# Interface edits in a minibinder against UPF0102 protein A2341_10860

The target was the bacterial UPF0102 protein A2341_10860.

Target sequence: MRETTTRRGQRAESLAATYLEGLGYRIVARNFHARGGEIDIIAFDGEVLCFVEVRSRQGVKFGTPLETIDRRKIRRVATAARSYLEKLERPWPRMRFDAVGIVMSVPPNIELVRDAFEAG

Starting binder sequence: MSEEERRRATEEANRNIRGEGMAILTYAREMKAEGDLEIGIRAAREHRERLLEKYRNNPEAQAFTVEVFAEVLRRI

Backbone model:
Amino acid sequence: MRETTTRRGQRAESLAATYLEGLGYRIVARNFHARGGEIDIIAFDGEVLCFVEVRSRQGVKFGTPLETIDRRKIRRVATAARSYLEKLERPWPRMRFDAVGIVMSVPPNIELVRDAFEAG
Amino acid sequence: MSEEERRRATEEANRNIRGEGMAILTYAREMKAEGDLEIGIRAAREHRERLLEKYRNNPEAQAFTVEVFAEVLRRI
């Protein structure tokens, strides 16, 4: 296979990023890695700092990309979010965890769920 | 529906239309760069039709969909 899973994941993330920008989000980081966790996209929705998980699937008649995000993934996102916040030179803003699901069909189908999960 | 509820629904619709327009333009340009221009054009047209159906009861959102996707198609 000439196209890899990594290349397909990069396309899904790129679609999510441009979709969010079109909604008015301001992206401040992509692929943020910290010890014990990672976050696909970090962006402001107005004054709310959003940590965004991007999920994608091929176009099939079942299986949505936004199925339940497991607790281990939630912990990894929360760990990375804390690391990001500790590096800010300003007081911590209000925060939210969003998810973007993409079915990689032609055309791609994009779904945003604001406040998709809590890291508590 | 109250005037305020109608205005909020239209604002939310227009925000989504803008987001999907930007995403599809980016997708179509990537397809063009990979030699698949026709796939990009089809994606833009099908997205436009999907949004027109989604907002069939909101004339302002329909007009904005037409406007946004005319621009998308010109900019591919």

All structures were computed models of the complex, and all binding outcomes were predicted from them rather than measured.

## Binder helix 1 against the target helix

The first mutant carried N16E in binder helix 1, replacing an asparagine that hydrogen-bonded to target Y19. The takeaway was that predicted binding deteriorated sharply. The mutant could not be placed reliably on the target, so no contacts were available to explain the loss.

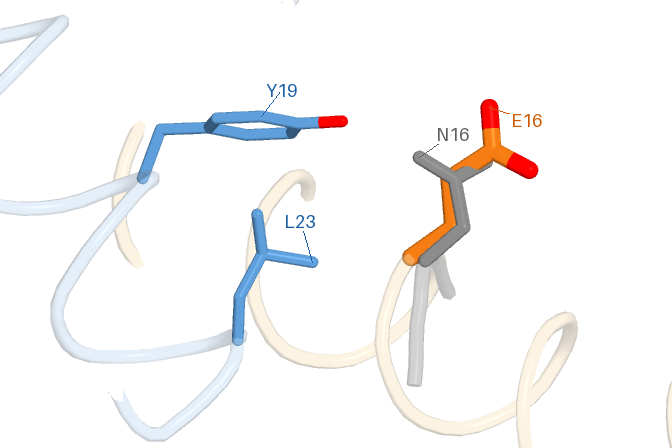
N16E near target Y19 and L23, with the old side chain in gray, the new one in orange and target residues in blue. Each close-up shows one of several predicted models, with close polar atoms joined by dashes; some don't hold up in repeat predictions, and the text doesn't count them.

M22K put a lysine in place of the helix 1 methionine lying against target E21 and G22. This mutant was annotated as a probable weaker binder than the baseline, still the starting design. Its position on the target was uncertain, and a charge may have suited this spot less well than a nonpolar side chain.

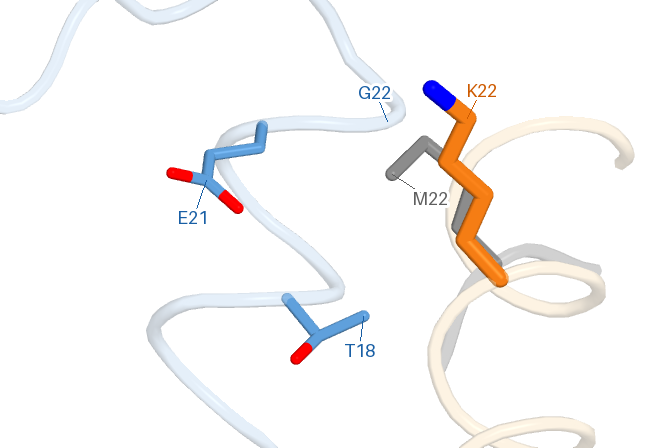
M22K beside target T18, E21 and G22.

One turn further along, T26E replaced a threonine that touched target T18. Swapping in glutamate gave a much stronger predicted binder. Binder E26 hydrogen-bonded to target S14 and T18 and rested against S14 and L15, while binder I39 gained contact with target V106. The longer side chain probably brought its carboxylate within reach of both hydroxyl groups. This mutant became the baseline.

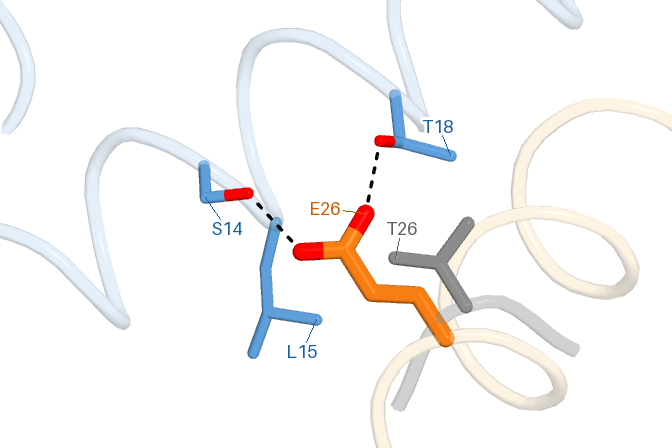
T26E with target S14, L15 and T18.

The next mutant combined G19F and E26D. Binder G19 had only grazed target Y19, G22 and L23, while binder E26 held the hydrogen bonds to target S14 and T18. Predicted affinity was classed as severely compromised, and no dependable bound arrangement emerged. Phenylalanine may have crowded the helices apart, or aspartate may have been too short to reach the hydroxyls, but the two effects could not be separated.

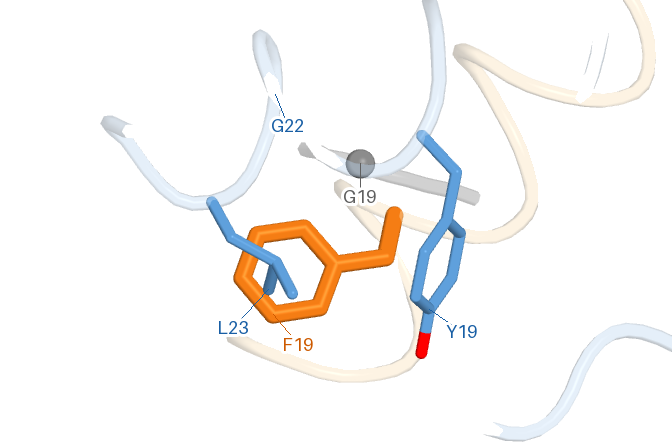
G19F facing target Y19, G22 and L23.

E20I changed a helix 1 glutamate that leaned on target Y19. With isoleucine, the binder was predicted to rank above the baseline. The Y19 contact persisted, binder H47 gained a hydrogen bond to the backbone of target P108, and binder I39 lost touch with target V106. A hydrophobic side chain plausibly made a better neighbor for the aromatic ring than a carboxylate, which is costly to shield from water. The baseline now carried T26E and E20I.

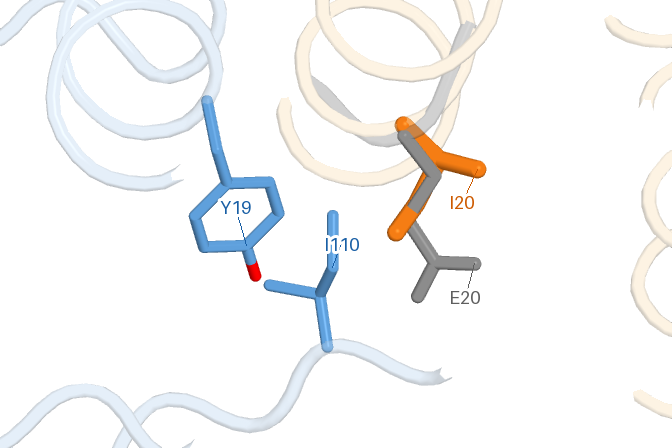
E20I next to target Y19 and I110.

## The center and flanks of the helix 1 face

E30F removed a binder glutamate that lay along target R11 and formed a salt bridge with it. The substitution was about neutral for predicted affinity and was not kept. Phenylalanine still contacted R11, binder I39 regained target V106, and the salt bridge from binder E12 to target R114 disappeared. The charge pair at binder position 30 appeared dispensable.

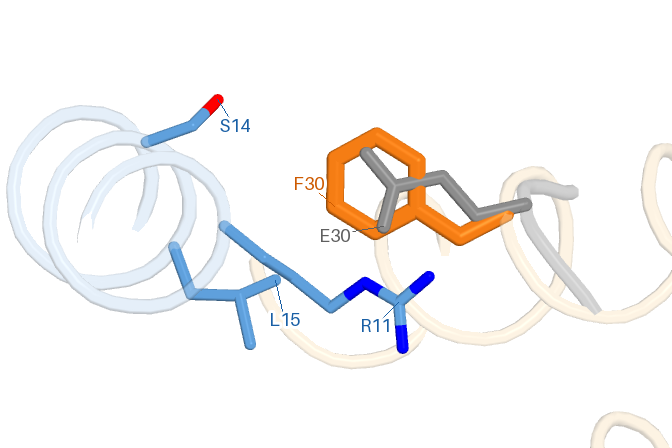
E30F near target R11, S14 and L15.

E26T restored the original threonine in place of the glutamate that engaged target S14, L15 and T18. The upshot was a steep fall in predicted binding. Threonine touched only T18 and made neither hydrogen bond, supporting the inference that glutamate's reach accounted for its earlier benefit.

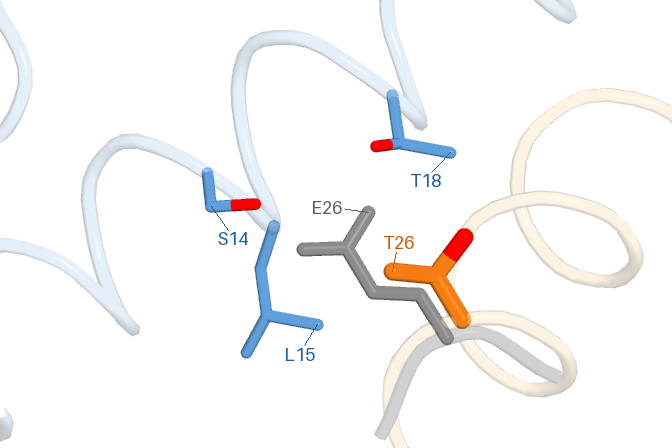
E26T with target S14, L15 and T18.

R18A shortened a binder arginine that rested on target G22. The prediction marked this mutant as probably a worse binder. Alanine scarcely reached G22, and binder E12 lost its salt bridge to target R114. Because that bridge had also vanished in the neutral E30F mutant, reduced coverage of the target glycine seemed the likelier cause.

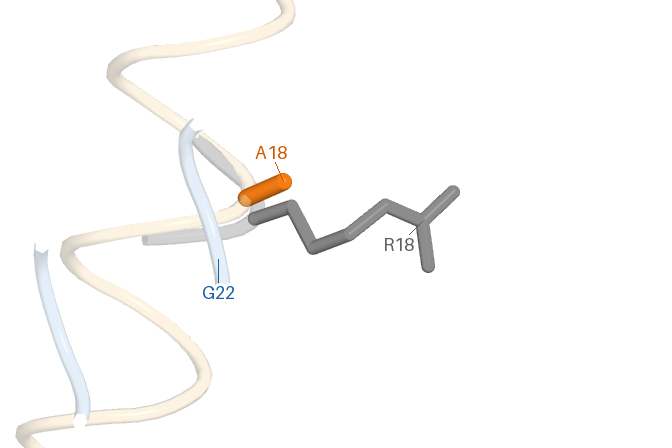
R18A opposite target G22.

A23R enlarged a binder alanine that sat against target Y19. With arginine swapped in, the binder ended up far weaker in the prediction, and modeling gave no trustworthy placement. A long, charged side chain probably could not fit where the helices approached so closely.

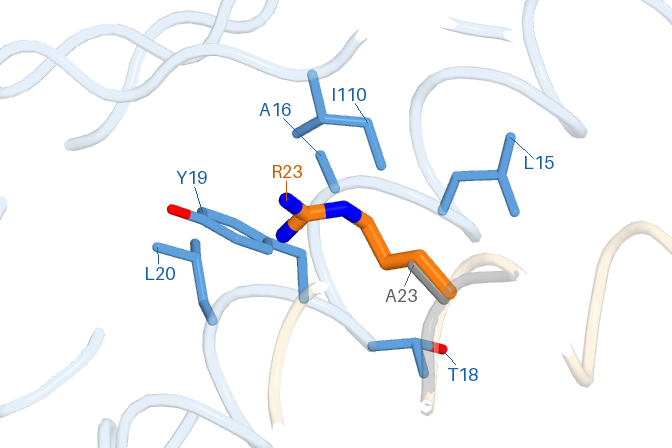
The A23R mutant laid onto the earlier design's pose, among target L15, A16, T18, Y19, L20 and I110.

M22K was tried again on the current baseline, where the methionine contacted target T18 and G22. Its predicted affinity fell in the compromised class. Lysine retained G22 but not T18, and binder R18 also lost contact with target G22. Methionine's flexible, uncharged chain may have covered this shallow patch better.

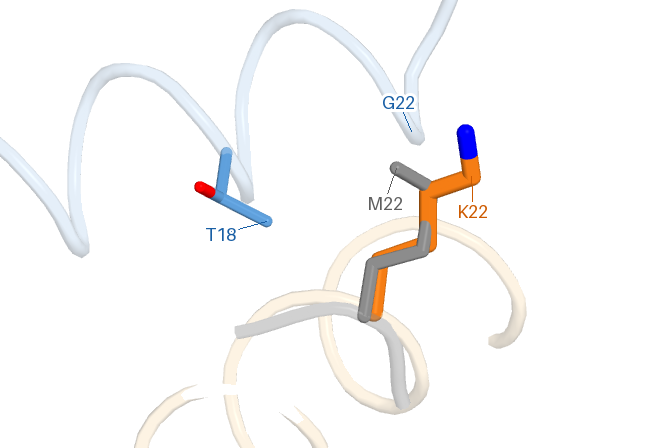
M22K beside target T18 and G22.

Y27N replaced a binder tyrosine that spanned target L15, in the helix, and target P108, in a loop. With this edit, the binder was expected to rank far below the baseline. Asparagine kept P108 but lost L15, although binder I20 gained contact with target I110. The large ring probably filled a space between helix and loop that a small polar amide could not.

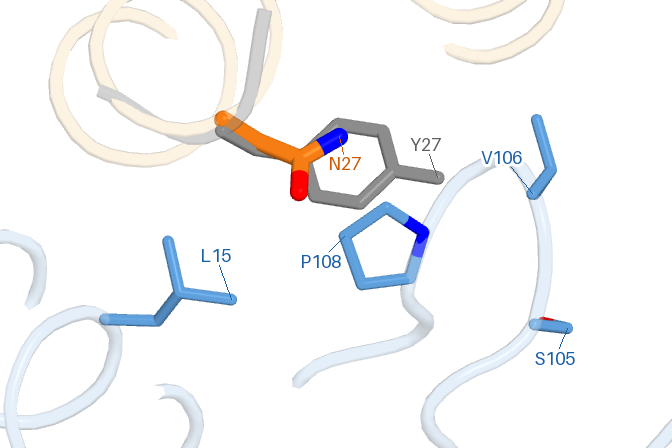
Y27N among target L15, S105, V106 and P108.

E30R reversed the charge of the binder glutamate paired with target R11. The substitution left computed affinity essentially unchanged and was not carried forward. The new arginine still lay against R11 despite their like charges. Together with E30F, this suggested a tolerant site, perhaps because water screened the charges.

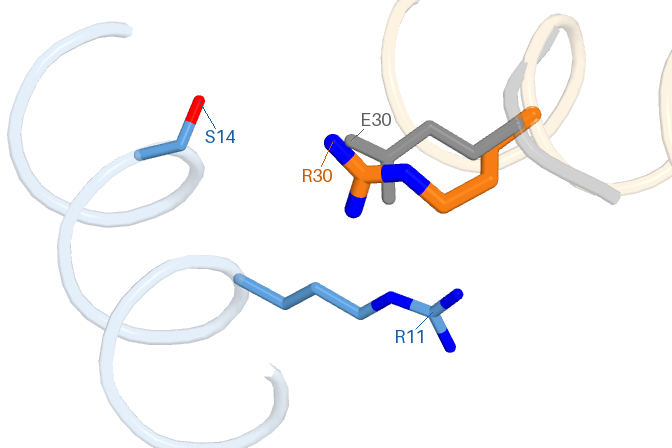
E30R near target R11 and S14.

N16E was revisited with T26E and E20I in place, again removing the asparagine hydrogen-bonded to target Y19. This time the takeaway was that predicted binding held steady, and the baseline was retained. Glutamate lost the bond and only brushed target L23. The improved interface may have absorbed a change that the starting design could not.

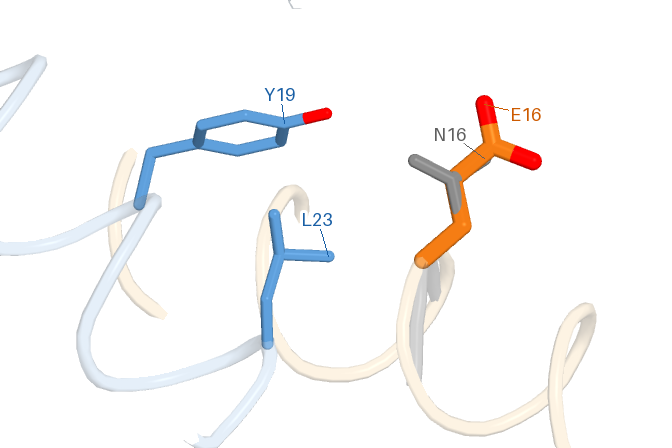
N16E near target Y19 and L23.

## Both binder helices, from the target helix to the proline loop

M22Y and E46Q were introduced together. Binder M22 had touched target T18 and G22, and binder E46, in helix 2, had touched target P107. The pair was annotated as a probable loss in predicted binding. Both new residues kept those partners, while the salt bridge from binder E12 to target R114 was lost. These contacts did not clearly explain the decline, and neither edit could be singled out.

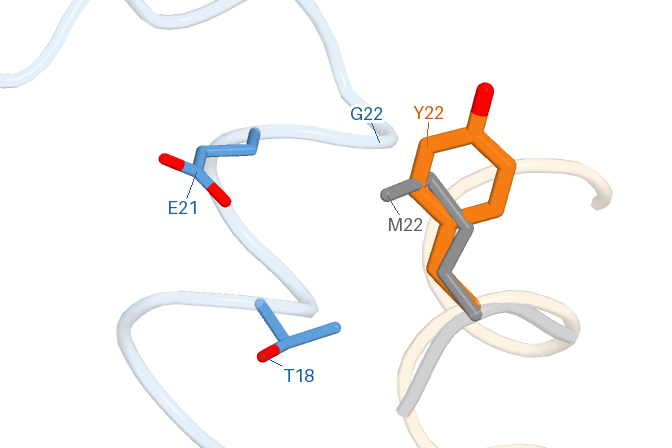
M22Y beside target T18, E21 and G22.

A43P altered a helix 2 alanine in contact with target P107. Swapping in proline left a much weaker predicted binder. The P107 contact remained, but binder E26 no longer lay against target L15. Proline lacks the backbone amide hydrogen used in helical bonding, so it may have distorted helix 2 and shifted the wider interface.

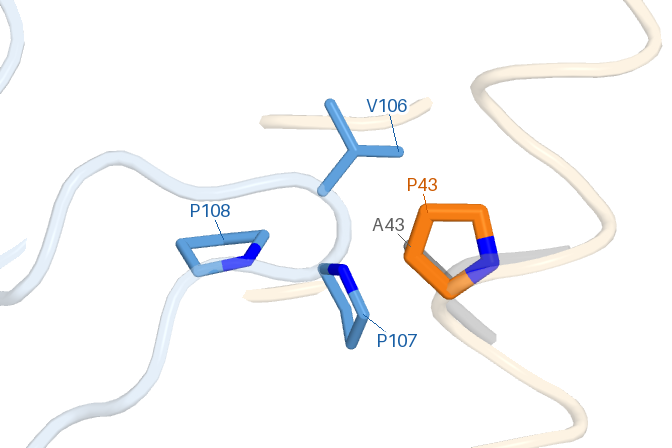
A43P against target V106, P107 and P108.

N16L exchanged the helix 1 asparagine bonded to target Y19 for a nonpolar residue of similar size. Predicted affinity was classed as unaltered, and the edit was not adopted. Leucine settled against Y19, and binder E12 again lost its bridge to target R114. As with the second N16E mutant, this baseline did not seem to need the hydrogen bond.

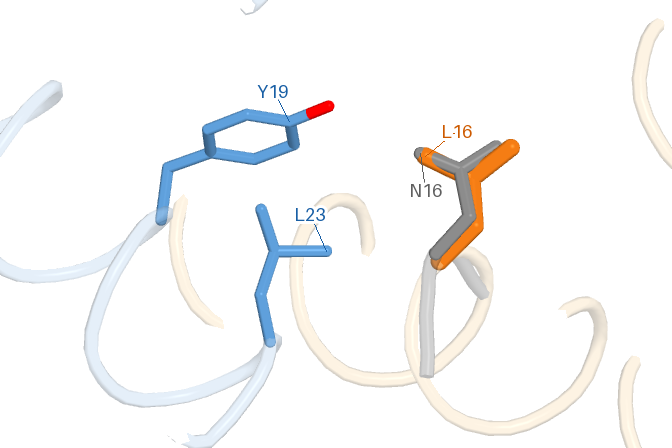
N16L near target Y19 and L23.

H47K and R50Q were combined in helix 2. Binder H47 had contacted target P107 and hydrogen-bonded to the backbone of P108, whereas binder R50 only skimmed target P107 and N109. With both edits, the binder likely ranked above the baseline in predicted affinity. Lysine preserved the histidine's contacts and added a hydrogen bond to target N109, while glutamine remained peripheral. Binder I20 and I39 also gained contact with target I110 and V106, respectively. Lysine's flexible reach offered a plausible explanation, although neither edit was tested alone. Both entered the baseline.

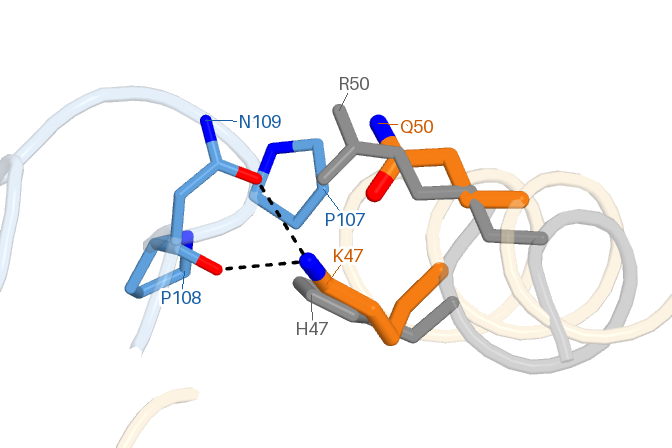
H47K and R50Q alongside target P107, P108 and N109.

A23G removed the helix 1 methyl group that met target Y19. The substitution reduced predicted affinity and was not kept. Glycine made only glancing contact with target L15, T18, Y19 and I110. Binder N16 and E26 lost their respective hydrogen bonds to target Y19 and S14, and binder I20 lost target I110, although binder E26 gained packing against target T18. Given the A23R result, alanine seemed to fit a small space, and it may also have steadied the helix better than glycine.

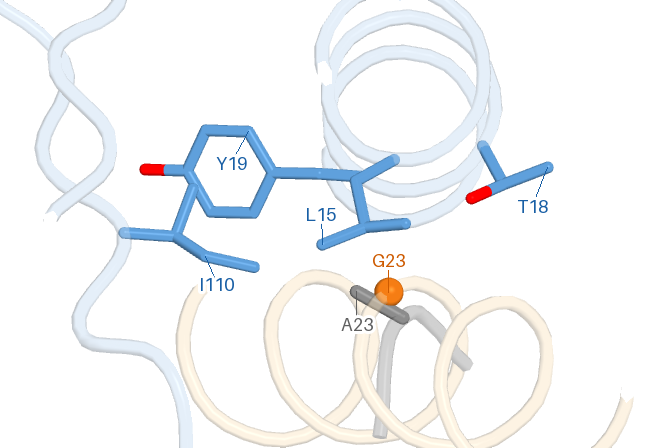
A23G among target L15, T18, Y19 and I110.

## The interface as a whole

The best design carried E20I, T26E, H47K and R50Q. It was predicted to bind far better than the starting design, and its interface was modeled with confidence.

Final binder sequence: MSEEERRRATEEANRNIRGIGMAILEYAREMKAEGDLEIGIRAAREKREQLLEKYRNNPEAQAFTVEVFAEVLRRI

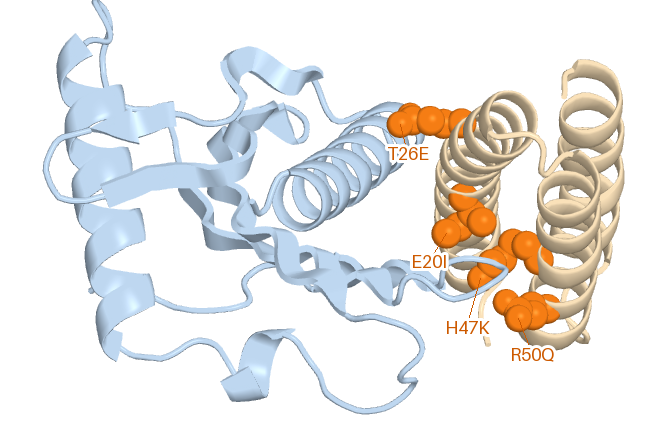
The whole final complex, with the target in pale blue, the binder in pale orange and side chains that differ from the start as orange spheres.

Along binder helix 1, the predictions favored a glutamate at position 26 that could hydrogen-bond to target S14 and T18, with largely nonpolar packing nearby. That packing came from isoleucine at 20 and a small alanine at 23 against target Y19, methionine at 22 over target T18 and G22, and a large tyrosine ring at 27 against target P108. A long arginine at binder position 18 was preferred to alanine. On helix 2, they favored alanine at 43 beside target P107, and lysine at 47, tested only with glutamine at 50, bonding to target P108 and N109.

Binder position 30 tolerated aromatic and oppositely charged side chains, and position 16 tolerated change once T26E and E20I were present. The predictions disfavored returning to threonine at 26, shrinking 27 to asparagine, placing lysine at 22, using arginine or glycine at 23, and putting proline at 43. Bulk at binder positions 19 and 22 was also suspect, although that evidence came only from paired edits.